The target is an AraC-type DNA-binding protein from Bacillota.

Target sequence: MNEYTYRQLAIARDILLSNLENSPSLLELSRAISINDCTLKKGFKALYGNTVYGFIREQRLEKAYKLLVVNNCSVTQSAHAVGYNNLSHFARSFREKFGVSPGTLVSH

Starting nanobody, numbered sequentially along the chain: DVQLVESGGGSVQAGGSLRLSCAASGKMSDFPAVGWFRQAPGKEREGVAAGLTGFNVSYYADSVKGRFTVSLDNAENTVYLQMNSLKPEDTALYYCAAGNNLRYPNLSEEGFDYWGQGTQVTVSS

The two are predicted to dock like this:
Amino acid sequence: MNEYTYRQLAIARDILLSNLENSPSLLELSRAISINDCTLKKGFKALYGNTVYGFIREQRLEKAYKLLVVNNCSVTQSAHAVGYNNLSHFARSFREKFGVSPGTLVSH
Amino acid sequence: DVQLVESGGGSVQAGGSLRLSCAASGKMSDFPAVGWFRQAPGKEREGVAAGLTGFNVSYYADSVKGRFTVSLDNAENTVYLQMNSLKPEDTALYYCAAGNNLRYPNLSEEGFDYWGQGTQVTVSS
């Protein structure tokens, strides 16, 4: 992986982290960093150990955990803040990652 | 093509604030990357701040972090540079730039194809 590709993938990661609620498509992302789709997919997985969509999901759930535990946000607030519009889907994804439903982490 | 016009420069005392504006003749959304550069007399032009339109991503020179903020107003087709806590070392001709992508290093002039003529900022002690 050349230096240019490595650095452009770092910009892609910054974009994803700053836009978790409304994540860009692979096409939008590849255009923003001037890397073709193939290079983006392969390079991102090689560098960060996950697909672009897998990375988004992991980061959304990590942020939701902090909102619930540290910021005392509701399940609904936490799900919406990280881009989930369907609470049942959020709860399933959260349980798959953390082993507990998000409701068990809410104070009271 | 696009034309970029900077404004908002002027003279200010150290510790003061200025807001630079960069108006574009075309849609700013057609240019994924925007940036601010500056050139002091006798020095090379250097990157100050850069960002990606449509995303919440921006990069700053270490010398201005925490003091300067780049922002975009899509409705007004204008990029802003808010400059707070100004120092005499910030005295320079400030240029707005637009391009197709940010390139490594993120404050490099590479990738910026369109440039304004500059607006002068003078900070007196």
């Amino acid at each position: 992986m050349n230096e240019y590709t490595y650095r452009q993938l770092a910009i892609a990661r910054d974009i994803l982290l700053s836009n978790l609620e409304n994540s860009p498509s692979l096409l939008e992302l590849s255009r923003a960093i001037s890397i073709n789709d193939c290079t983006l997919k392969k390079g991102f997985k090689a560098l960060y150990g996950n697909t672009v969509y897998g990375f988004i999901r992991e980061q959304r759930l990590e942020k939701a955990y902090k909102l619930l535990v540290v910021n005392n946000c509701s399940v609904t607030q936490s799900a919406h803040a990280v881009g989930y519009n369907n609470l049942s889907h959020f709860a399933r994804s959260f349980r798959e990652k953390f082993g507990v439903s998000p409701g068990t982490l809410v104070s009271h | 093509d696009v034309q970029l016009v900077e404004s908002g420069g002027g003279s200010v005392q150290a510790g003061g604030s200025l807001r630079l504006s960069c108006a574009a003749s075309g849609k700013m959304s057609d240019f994924p990357a925007v940036g601010w550069f500056r050139q002091a007399p006798g020095k090379e032009r250097e990157g100050v701040a850069a960002g990606l339109t449509g995303f919440n991503v921006s990069y700053y020179a270490d010398s201005v972090k925490g003091r300067f903020t780049v922002s975009l107003d899509n409705a007004e087709n204008t990029v802003y540079l808010q400059m707070n806590s100004l120092k005499p070392e910030d005295t320079a001709l400030y240029y707005c730039a637009a391009g197709n992508n940010l390139r490594y290093p993120n404050l490099s002039e590479e990738g910026f194809d369109y440039w304004g003529q500059g607006t002068q900022v003078t900070v007196s002690s």

Every structure and binding effect described here is computed rather than measured.

What do p.Leu52Glu, p.Asn56Leu, p.Val57Pro and p.Tyr104Trp do to the nanobody? In CDR2, Leu52 rests on target Ile15, Asn56 makes a backbone hydrogen bond to target Ser18, and Val57 covers target Asp14 and Ile15. In CDR3, Tyr104 lies against target Arg7.

Result: The predicted effect is negative, with no reliable binding pose. A charge beside the hydrophobic Ile15 may be costly. The starting sequence remains the working design.

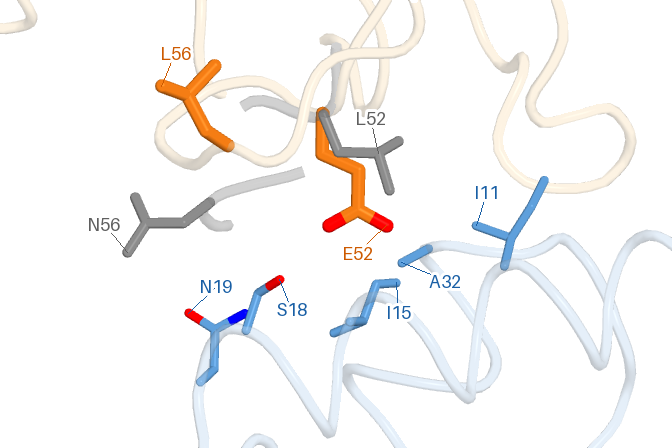
Mutations p.Leu52Glu and p.Asn56Leu overlaid on the earlier pose near target Ile15 and Ser18, with old side chains gray, new ones orange and target residues blue. Only one of the repeated predictions is pictured each time, with dashes for its possible hydrogen bonds; the text goes by what most predictions agree on, which may be fewer bonds.

How do p.Phe55Trp and p.Leu102Ile compare? Phe55 in CDR2 touches target Ile15, Asn19, Pro24 and Ala32, while Leu102 in CDR3 has a backbone hydrogen bond to target Gln8.

Result: The pair is predicted to be highly advantageous and enters the working design. Trp55 keeps the nonpolar contacts and forms a backbone hydrogen bond to Asn19. Ile102 holds Gln8 and also reaches target Ile11, while binder Tyr59 settles against target Asp14. The larger ring and the differently branched chain probably fit these surfaces better, though their contributions cannot be separated.

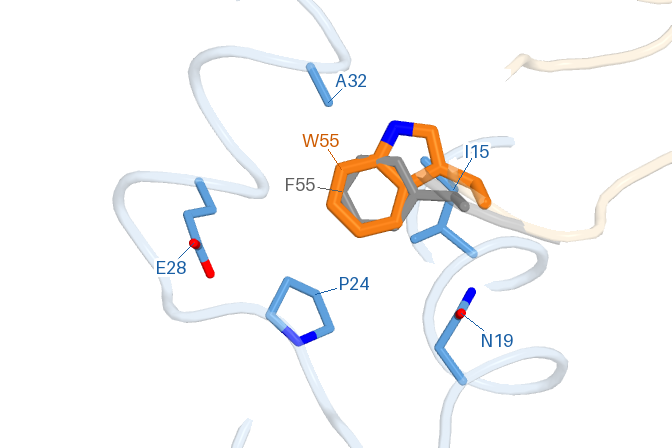
Mutation p.Phe55Trp beside target Ile15, Asn19, Pro24 and Ala32.

What follows from p.Leu52Ile, p.Ile102Val, p.Arg103Met and p.Tyr104Arg? Leu52 now only grazes target Ile11 and Ile15. Ile102 engages target Gln8 and Ile11, Arg103 brushes Gln8, and Tyr104 meets target Arg7.

Result: The predicted effect is strongly negative, and the complex cannot be placed with confidence. Valine may be too short to cover Ile11, and Arg104 could repel Arg7.

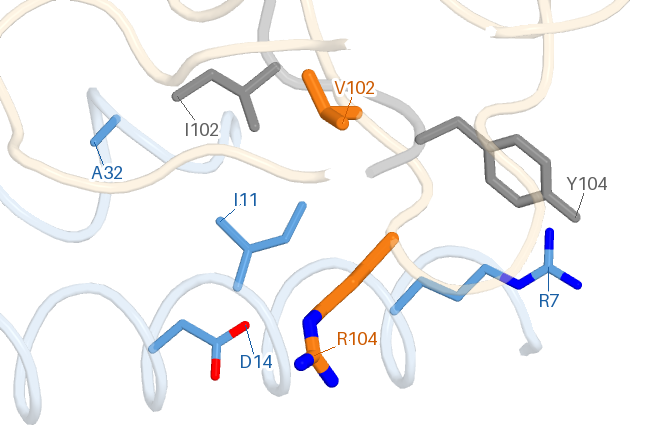
Mutations p.Ile102Val and p.Tyr104Arg near target Arg7 and Ile11.

Suppose p.Trp55Phe and p.Ile102Leu are combined with p.Arg103Met and p.Tyr104Pro? Trp55 spans target Ile15, Asn19, Pro24 and Ala32, and binder residues 102 to 104 face target Arg7, Gln8 and Ile11.

Result: This variant is predicted to be very damaging and yields no dependable pose. It undoes the earlier gain, but the starting design docked with Phe55 and Leu102, so the other mutations probably contribute.

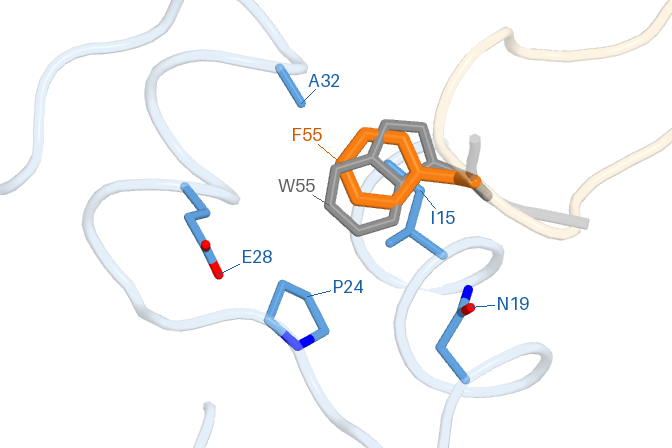
Mutation p.Trp55Phe beside target Ile15, Pro24 and Ala32.

How does CDR3 respond to p.Ile102Leu, p.Tyr104Val, p.Pro105Asp and p.Glu110Lys? Ile102 contacts target Gln8 and Ile11, Tyr104 contacts target Arg7, Pro105 skims Ile11, and Glu110 has no steady partner.

Result: Here the predicted effect is negative. Leu102 turns to target Ile33 and loses the Gln8 bond, Val104 only grazes Ile11, and Asp105 and Lys110 make no lasting contact. Since leucine made that bond in the starting design, the combination may have shifted the loop.

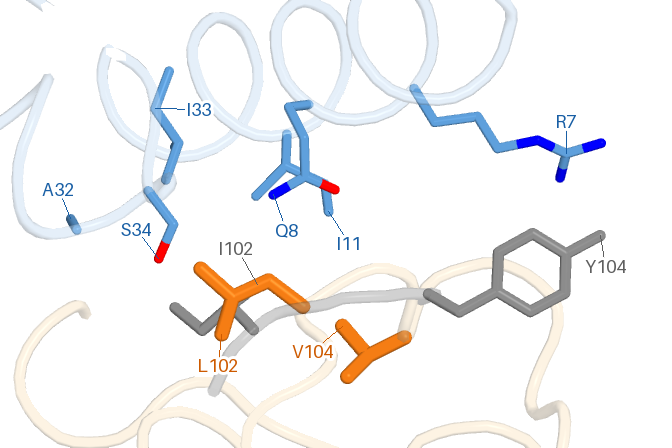
Mutations p.Ile102Leu and p.Tyr104Val near target Gln8, Ile11 and Ile33.

What about p.Tyr59Phe, p.Ile102Tyr, p.Arg103Val and p.Tyr104Phe? Tyr59 in CDR2 leans on target Asp14 and hydrogen-bonds to it. The CDR3 residues face target Arg7, Gln8 and Ile11.

Result: A large negative effect is predicted, with no trustworthy pose. Phenylalanine lacks the hydroxyl that suits Asp14, and a ring at 102 may crowd Ile11.

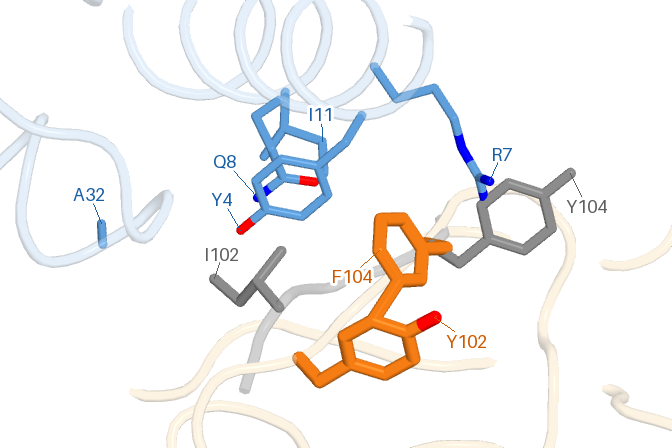
Mutations p.Ile102Tyr and p.Tyr104Phe near target Arg7, Gln8 and Ile11.

What happens with p.Leu52Phe and p.Tyr104Pro? Leu52 lightly touches target Ile11 and Ile15, and Tyr104 sits against target Arg7.

Result: The pair is predicted to be strongly damaging. Phe52 contacts target Ile11, Ile15 and Ala32, and Pro104 moves onto Ile11. Binder Trp55 gains contact with target Glu28 but loses Ala32 and its hydrogen bond to target Asn19, which bonds to binder Asn56 instead. Binder Ile102 loses Ile11. The new side chains seem to displace their neighbors, so added contacts need not mean a better fit.

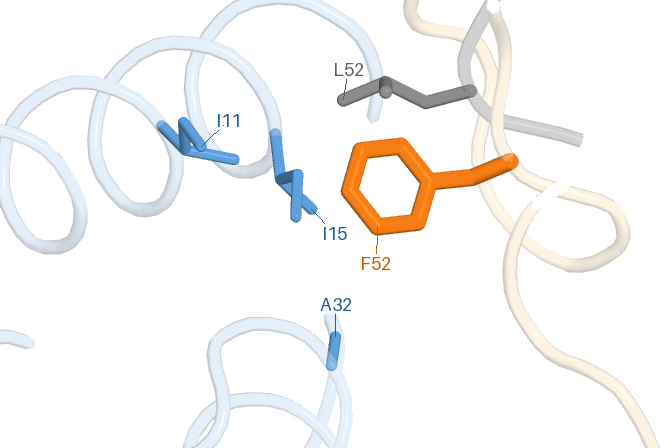
Mutation p.Leu52Phe beside target Ile11, Ile15 and Ala32.

Where do p.Asn56Ser, p.Asn101Leu, p.Ile102Tyr and p.Tyr104Glu lead? Asn56 has its backbone bond to target Ser18, and Asn101 in CDR3 just reaches target Ser34. Ile102 contacts target Gln8 and Ile11, and Tyr104 contacts target Arg7.

Result: The predicted effect is sharply negative, and the pose is uncertain. Glutamate could in principle pair with Arg7, but any benefit is hidden, perhaps again by a bulky Tyr102.

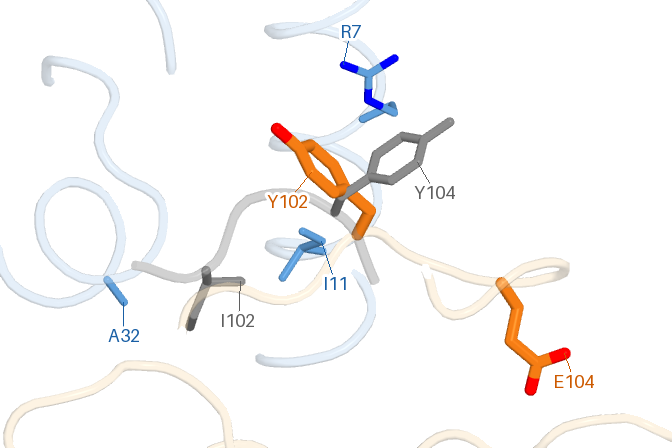
Mutations p.Ile102Tyr and p.Tyr104Glu overlaid on the earlier pose near target Arg7 and Ile11.

How do p.Leu52Phe, p.Arg103Leu, p.Tyr104Asn and p.Pro105Ala fare? Tyr104 lies along target Arg7, while the others make glancing contacts: Leu52 with target Ile11 and Ile15, Arg103 with target Gln8, and Pro105 with Ile11.

Result: They are predicted to be very damaging, leaving no convincing pose. Phe52 may again intrude on its neighbors, and removing proline could loosen CDR3.

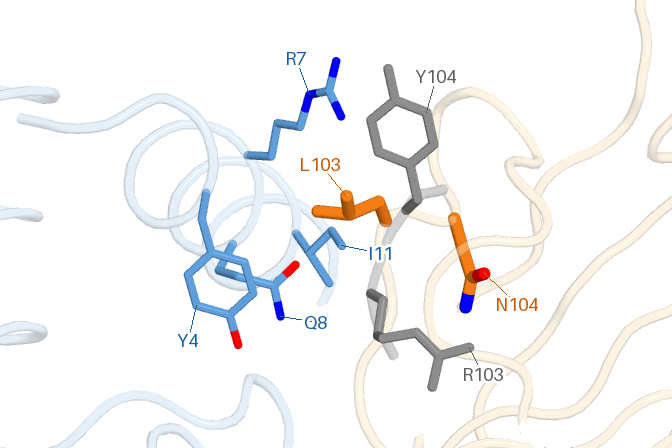
Mutations p.Tyr104Asn and p.Arg103Leu near target Arg7, Gln8 and Ile11.

What is the effect of p.Met28Thr, p.Asp30Ser, p.Tyr104Gly and p.Glu110Ser? Only Tyr104 has a steady partner, target Arg7. Met28 and Asp30 lie in CDR1, and Glu110 in CDR3.

Result: The predicted effect is positive, and all four join the working design. Gly104 makes a backbone hydrogen bond to target Gln8, while the other new residues stay off the target. Binder Trp55 gains target Glu28, Tyr59 gains target Ile11, and Asn101 hydrogen-bonds to target Ser34. Glycine may let the loop approach the helix more closely, although no variant tests it alone.

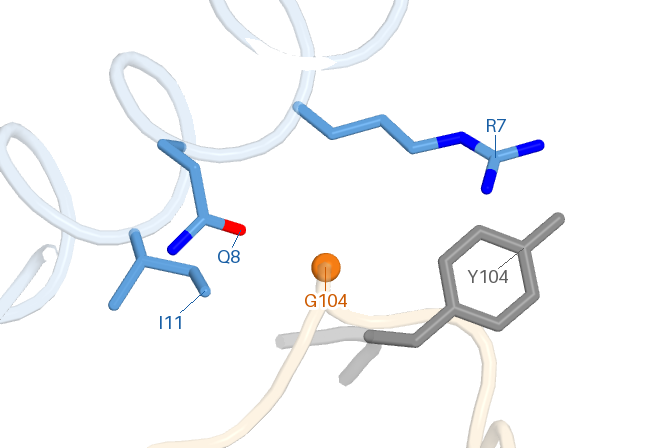
Mutation p.Tyr104Gly near target Arg7, Gln8 and Ile11.

What comes of p.Leu52Phe, p.Asn56Tyr, p.Tyr59Glu and p.Gly104Gln? Leu52 rests on target Ile15, and Asn56 brushes target Ser18 and Asn19. Tyr59 touches target Ile11 and bonds to target Asp14, and Gly104 bonds to target Gln8.

Result: The variant is predicted to be severely damaging, with no reliable docking. Glu59 would put a negative charge beside Asp14, one plausible cause among several.

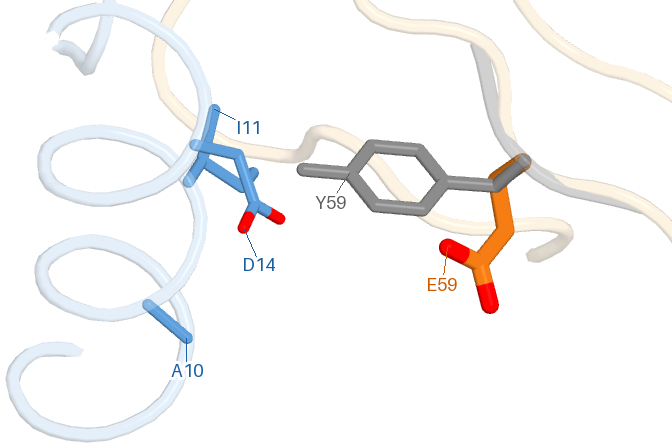
Mutation p.Tyr59Glu overlaid on the earlier pose near target Ile11 and Asp14.

What if the mutations are p.Asn56Phe, p.Tyr59Phe, p.Gly104Leu and p.Pro105Arg? Asn56 skims target Ser18 and Asn19, Tyr59 and Gly104 bond to target Asp14 and Gln8 respectively, and Pro105 nestles against target Arg7 and Ile11.

Result: The prediction is strongly negative, and no pose is dependable. Likely costs include the missing hydroxyl at 59 and a positive charge next to Arg7.

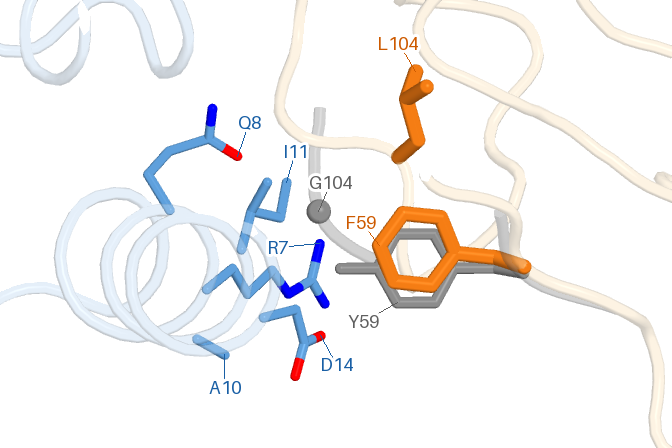
Mutations p.Tyr59Phe and p.Gly104Leu overlaid on the earlier pose near target Gln8 and Asp14.

How does the interface take p.Trp55Gln and p.Tyr59Arg? Trp55 covers target Ile15, Asn19, Pro24, Glu28 and Ala32, with a backbone bond to Asn19. Tyr59 engages target Ile11 and Asp14.

Result: Replacing both aromatics is predicted to be highly damaging, and the pose becomes unreliable. Arginine might pair with Asp14, but that apparently cannot make up for the lost ring surfaces.

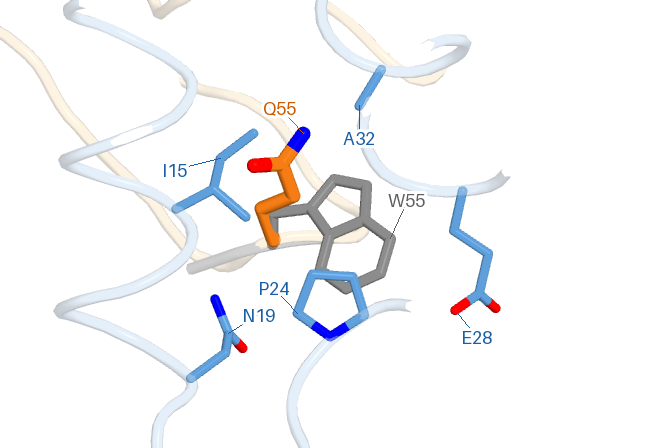
Mutation p.Trp55Gln overlaid on the earlier pose near target Ile15, Pro24 and Ala32.

What changes with p.Thr53Val, p.Asn100Leu, p.Asn101Arg and p.Phe112Tyr? Asn101 hydrogen-bonds to target Ser34. Thr53 in CDR2 and Asn100 and Phe112 in CDR3 have no lasting target contact.

Result: The set is predicted to be advantageous and is carried into the working design. Arg101 only grazes Ser34, and the others remain off the target. Binder Asn56 regains its backbone bond to target Ser18, while Trp55 loses target Glu28, and Tyr59 and Pro105 lose target Ile11. These contacts do not readily explain the gain.

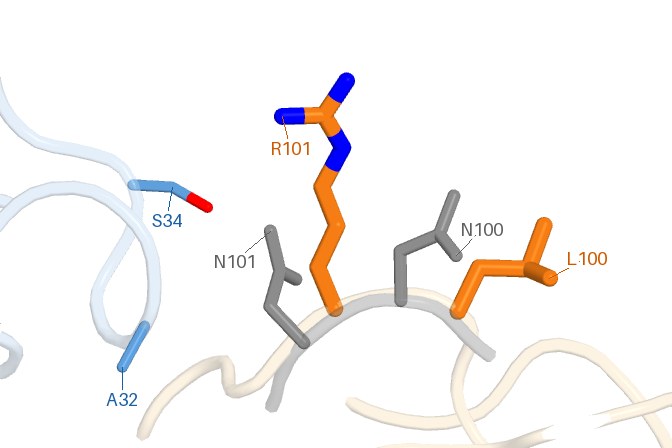
Mutations p.Asn101Arg and p.Asn100Leu near target Ala32 and Ser34.

How do p.Leu52Met, p.Tyr59Pro, p.Ile102Leu and p.Gly104Arg perform? Leu52 touches target Ile15, and Tyr59 bonds to target Asp14. Ile102 and Gly104 both make backbone bonds to target Gln8, with Ile102 also against target Ile11.

Result: The predicted effect is heavily negative, without a credible pose. Proline cannot supply tyrosine's hydrogen bond, and Arg104 may again repel target Arg7.

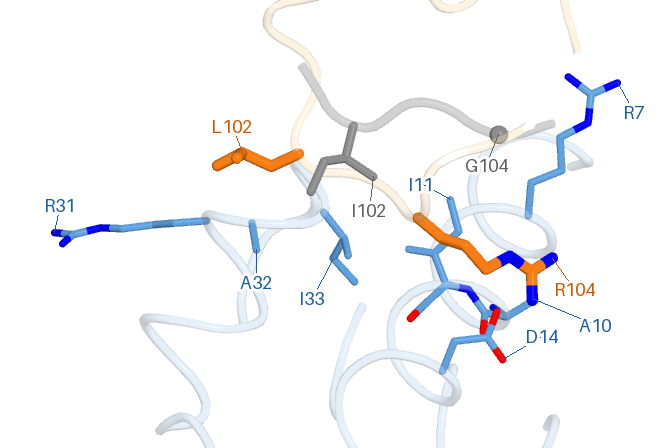
Mutations p.Ile102Leu and p.Gly104Arg overlaid on the earlier pose near target Arg7 and Ile11.

What do p.Val57Tyr, p.Ile102Lys, p.Arg103Thr and p.Asn106Ser bring? Val57 covers target Asp14 and Ile15, and Ile102 engages target Gln8 and Ile11. Arg103 brushes both of those, and Asn106 in CDR3 brushes Ile11.

Result: This combination is predicted to be very damaging and cannot be docked confidently. Lysine probably suits the nonpolar Ile11 poorly, and tyrosine may be too large at 57.

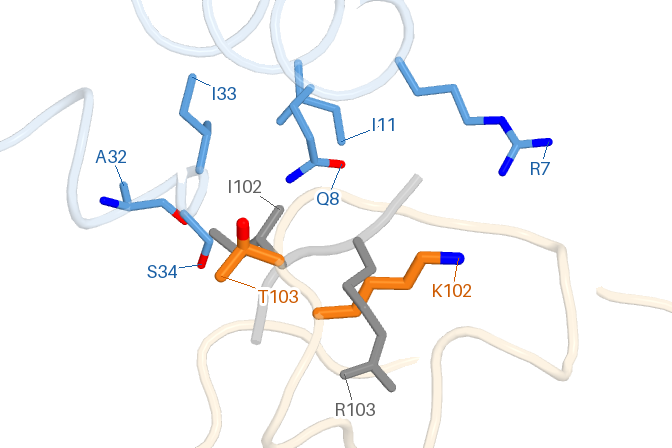
Mutations p.Arg103Thr and p.Ile102Lys overlaid on the earlier pose near target Gln8 and Ile11.

What is predicted for p.Trp55Ile, p.Val57Met, p.Tyr59Ile and p.Pro105Glu? Trp55 contacts target Ile15, Asn19, Pro24 and Ala32. Val57 meets target Asp14 and Ile15, Tyr59 bonds to Asp14, and Pro105 touches target Arg7.

Result: The predicted effect is strongly negative, with the pose unresolved. Hydrophobicity alone seems insufficient, as isoleucine offers neither tryptophan's breadth nor tyrosine's hydroxyl.

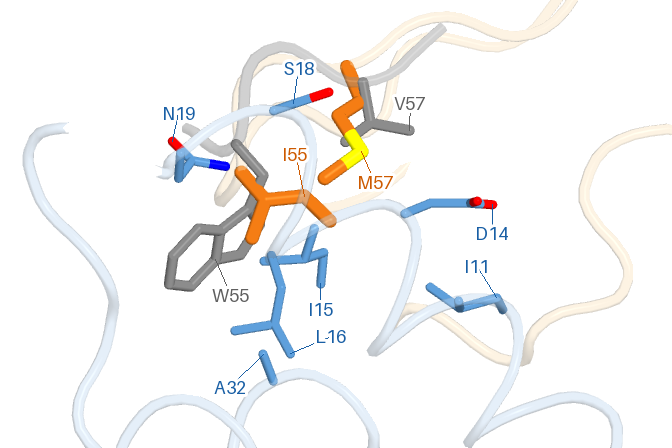
Mutations p.Trp55Ile and p.Val57Met overlaid on the earlier pose near target Asp14, Ile15 and Asn19.

The best design overall carries p.Met28Thr, p.Asp30Ser, p.Thr53Val, p.Phe55Trp, p.Asn100Leu, p.Asn101Arg, p.Leu102Ile, p.Tyr104Gly, p.Glu110Ser and p.Phe112Tyr. It is predicted to be far better than the start, with a confidently modelled interface.

Final sequence: DVQLVESGGGSVQAGGSLRLSCAASGKTSSFPAVGWFRQAPGKEREGVAAGLVGWNVSYYADSVKGRFTVSLDNAENTVYLQMNSLKPEDTALYYCAAGLRIRGPNLSESGYDYWGQGTQVTVSS

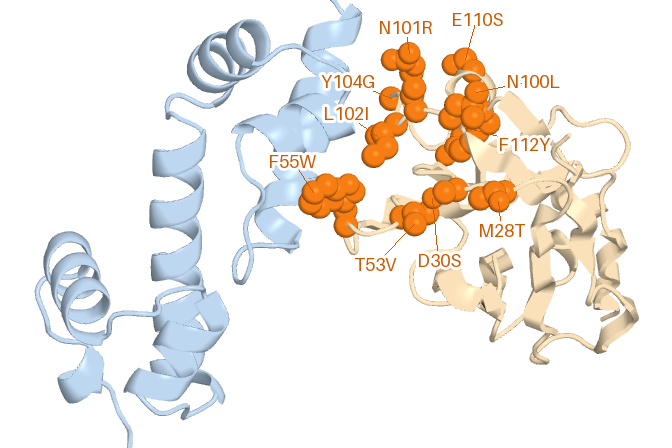
The final complex, with the target pale blue, the binder pale orange and side chains that differ from the start as orange spheres.

For this target, the predictions favor a binder that covers the helix running through Arg7, Gln8, Ile11, Asp14, Ile15 and Ser18. In CDR2, they favor a broad Trp55 across target Ile15, Pro24 and Ala32, aliphatic Leu52 and Val57 against Ile15, and Tyr59 bonded to Asp14. Backbone bonds link binder Trp55 and Asn56 to target Asn19 and Ser18. In CDR3, they favor a branched Ile102 against Ile11, a minimal Gly104, backbone bonds from both to Gln8, and Pro105 against Arg7.

Because mutations always came in groups, these preferences are inferences. The predictions suggest avoiding the loss of Trp55 or the Tyr59 hydroxyl, rings at 52, 57 or 102, charges against the target's isoleucines, and like charges beside its Arg7 or Asp14.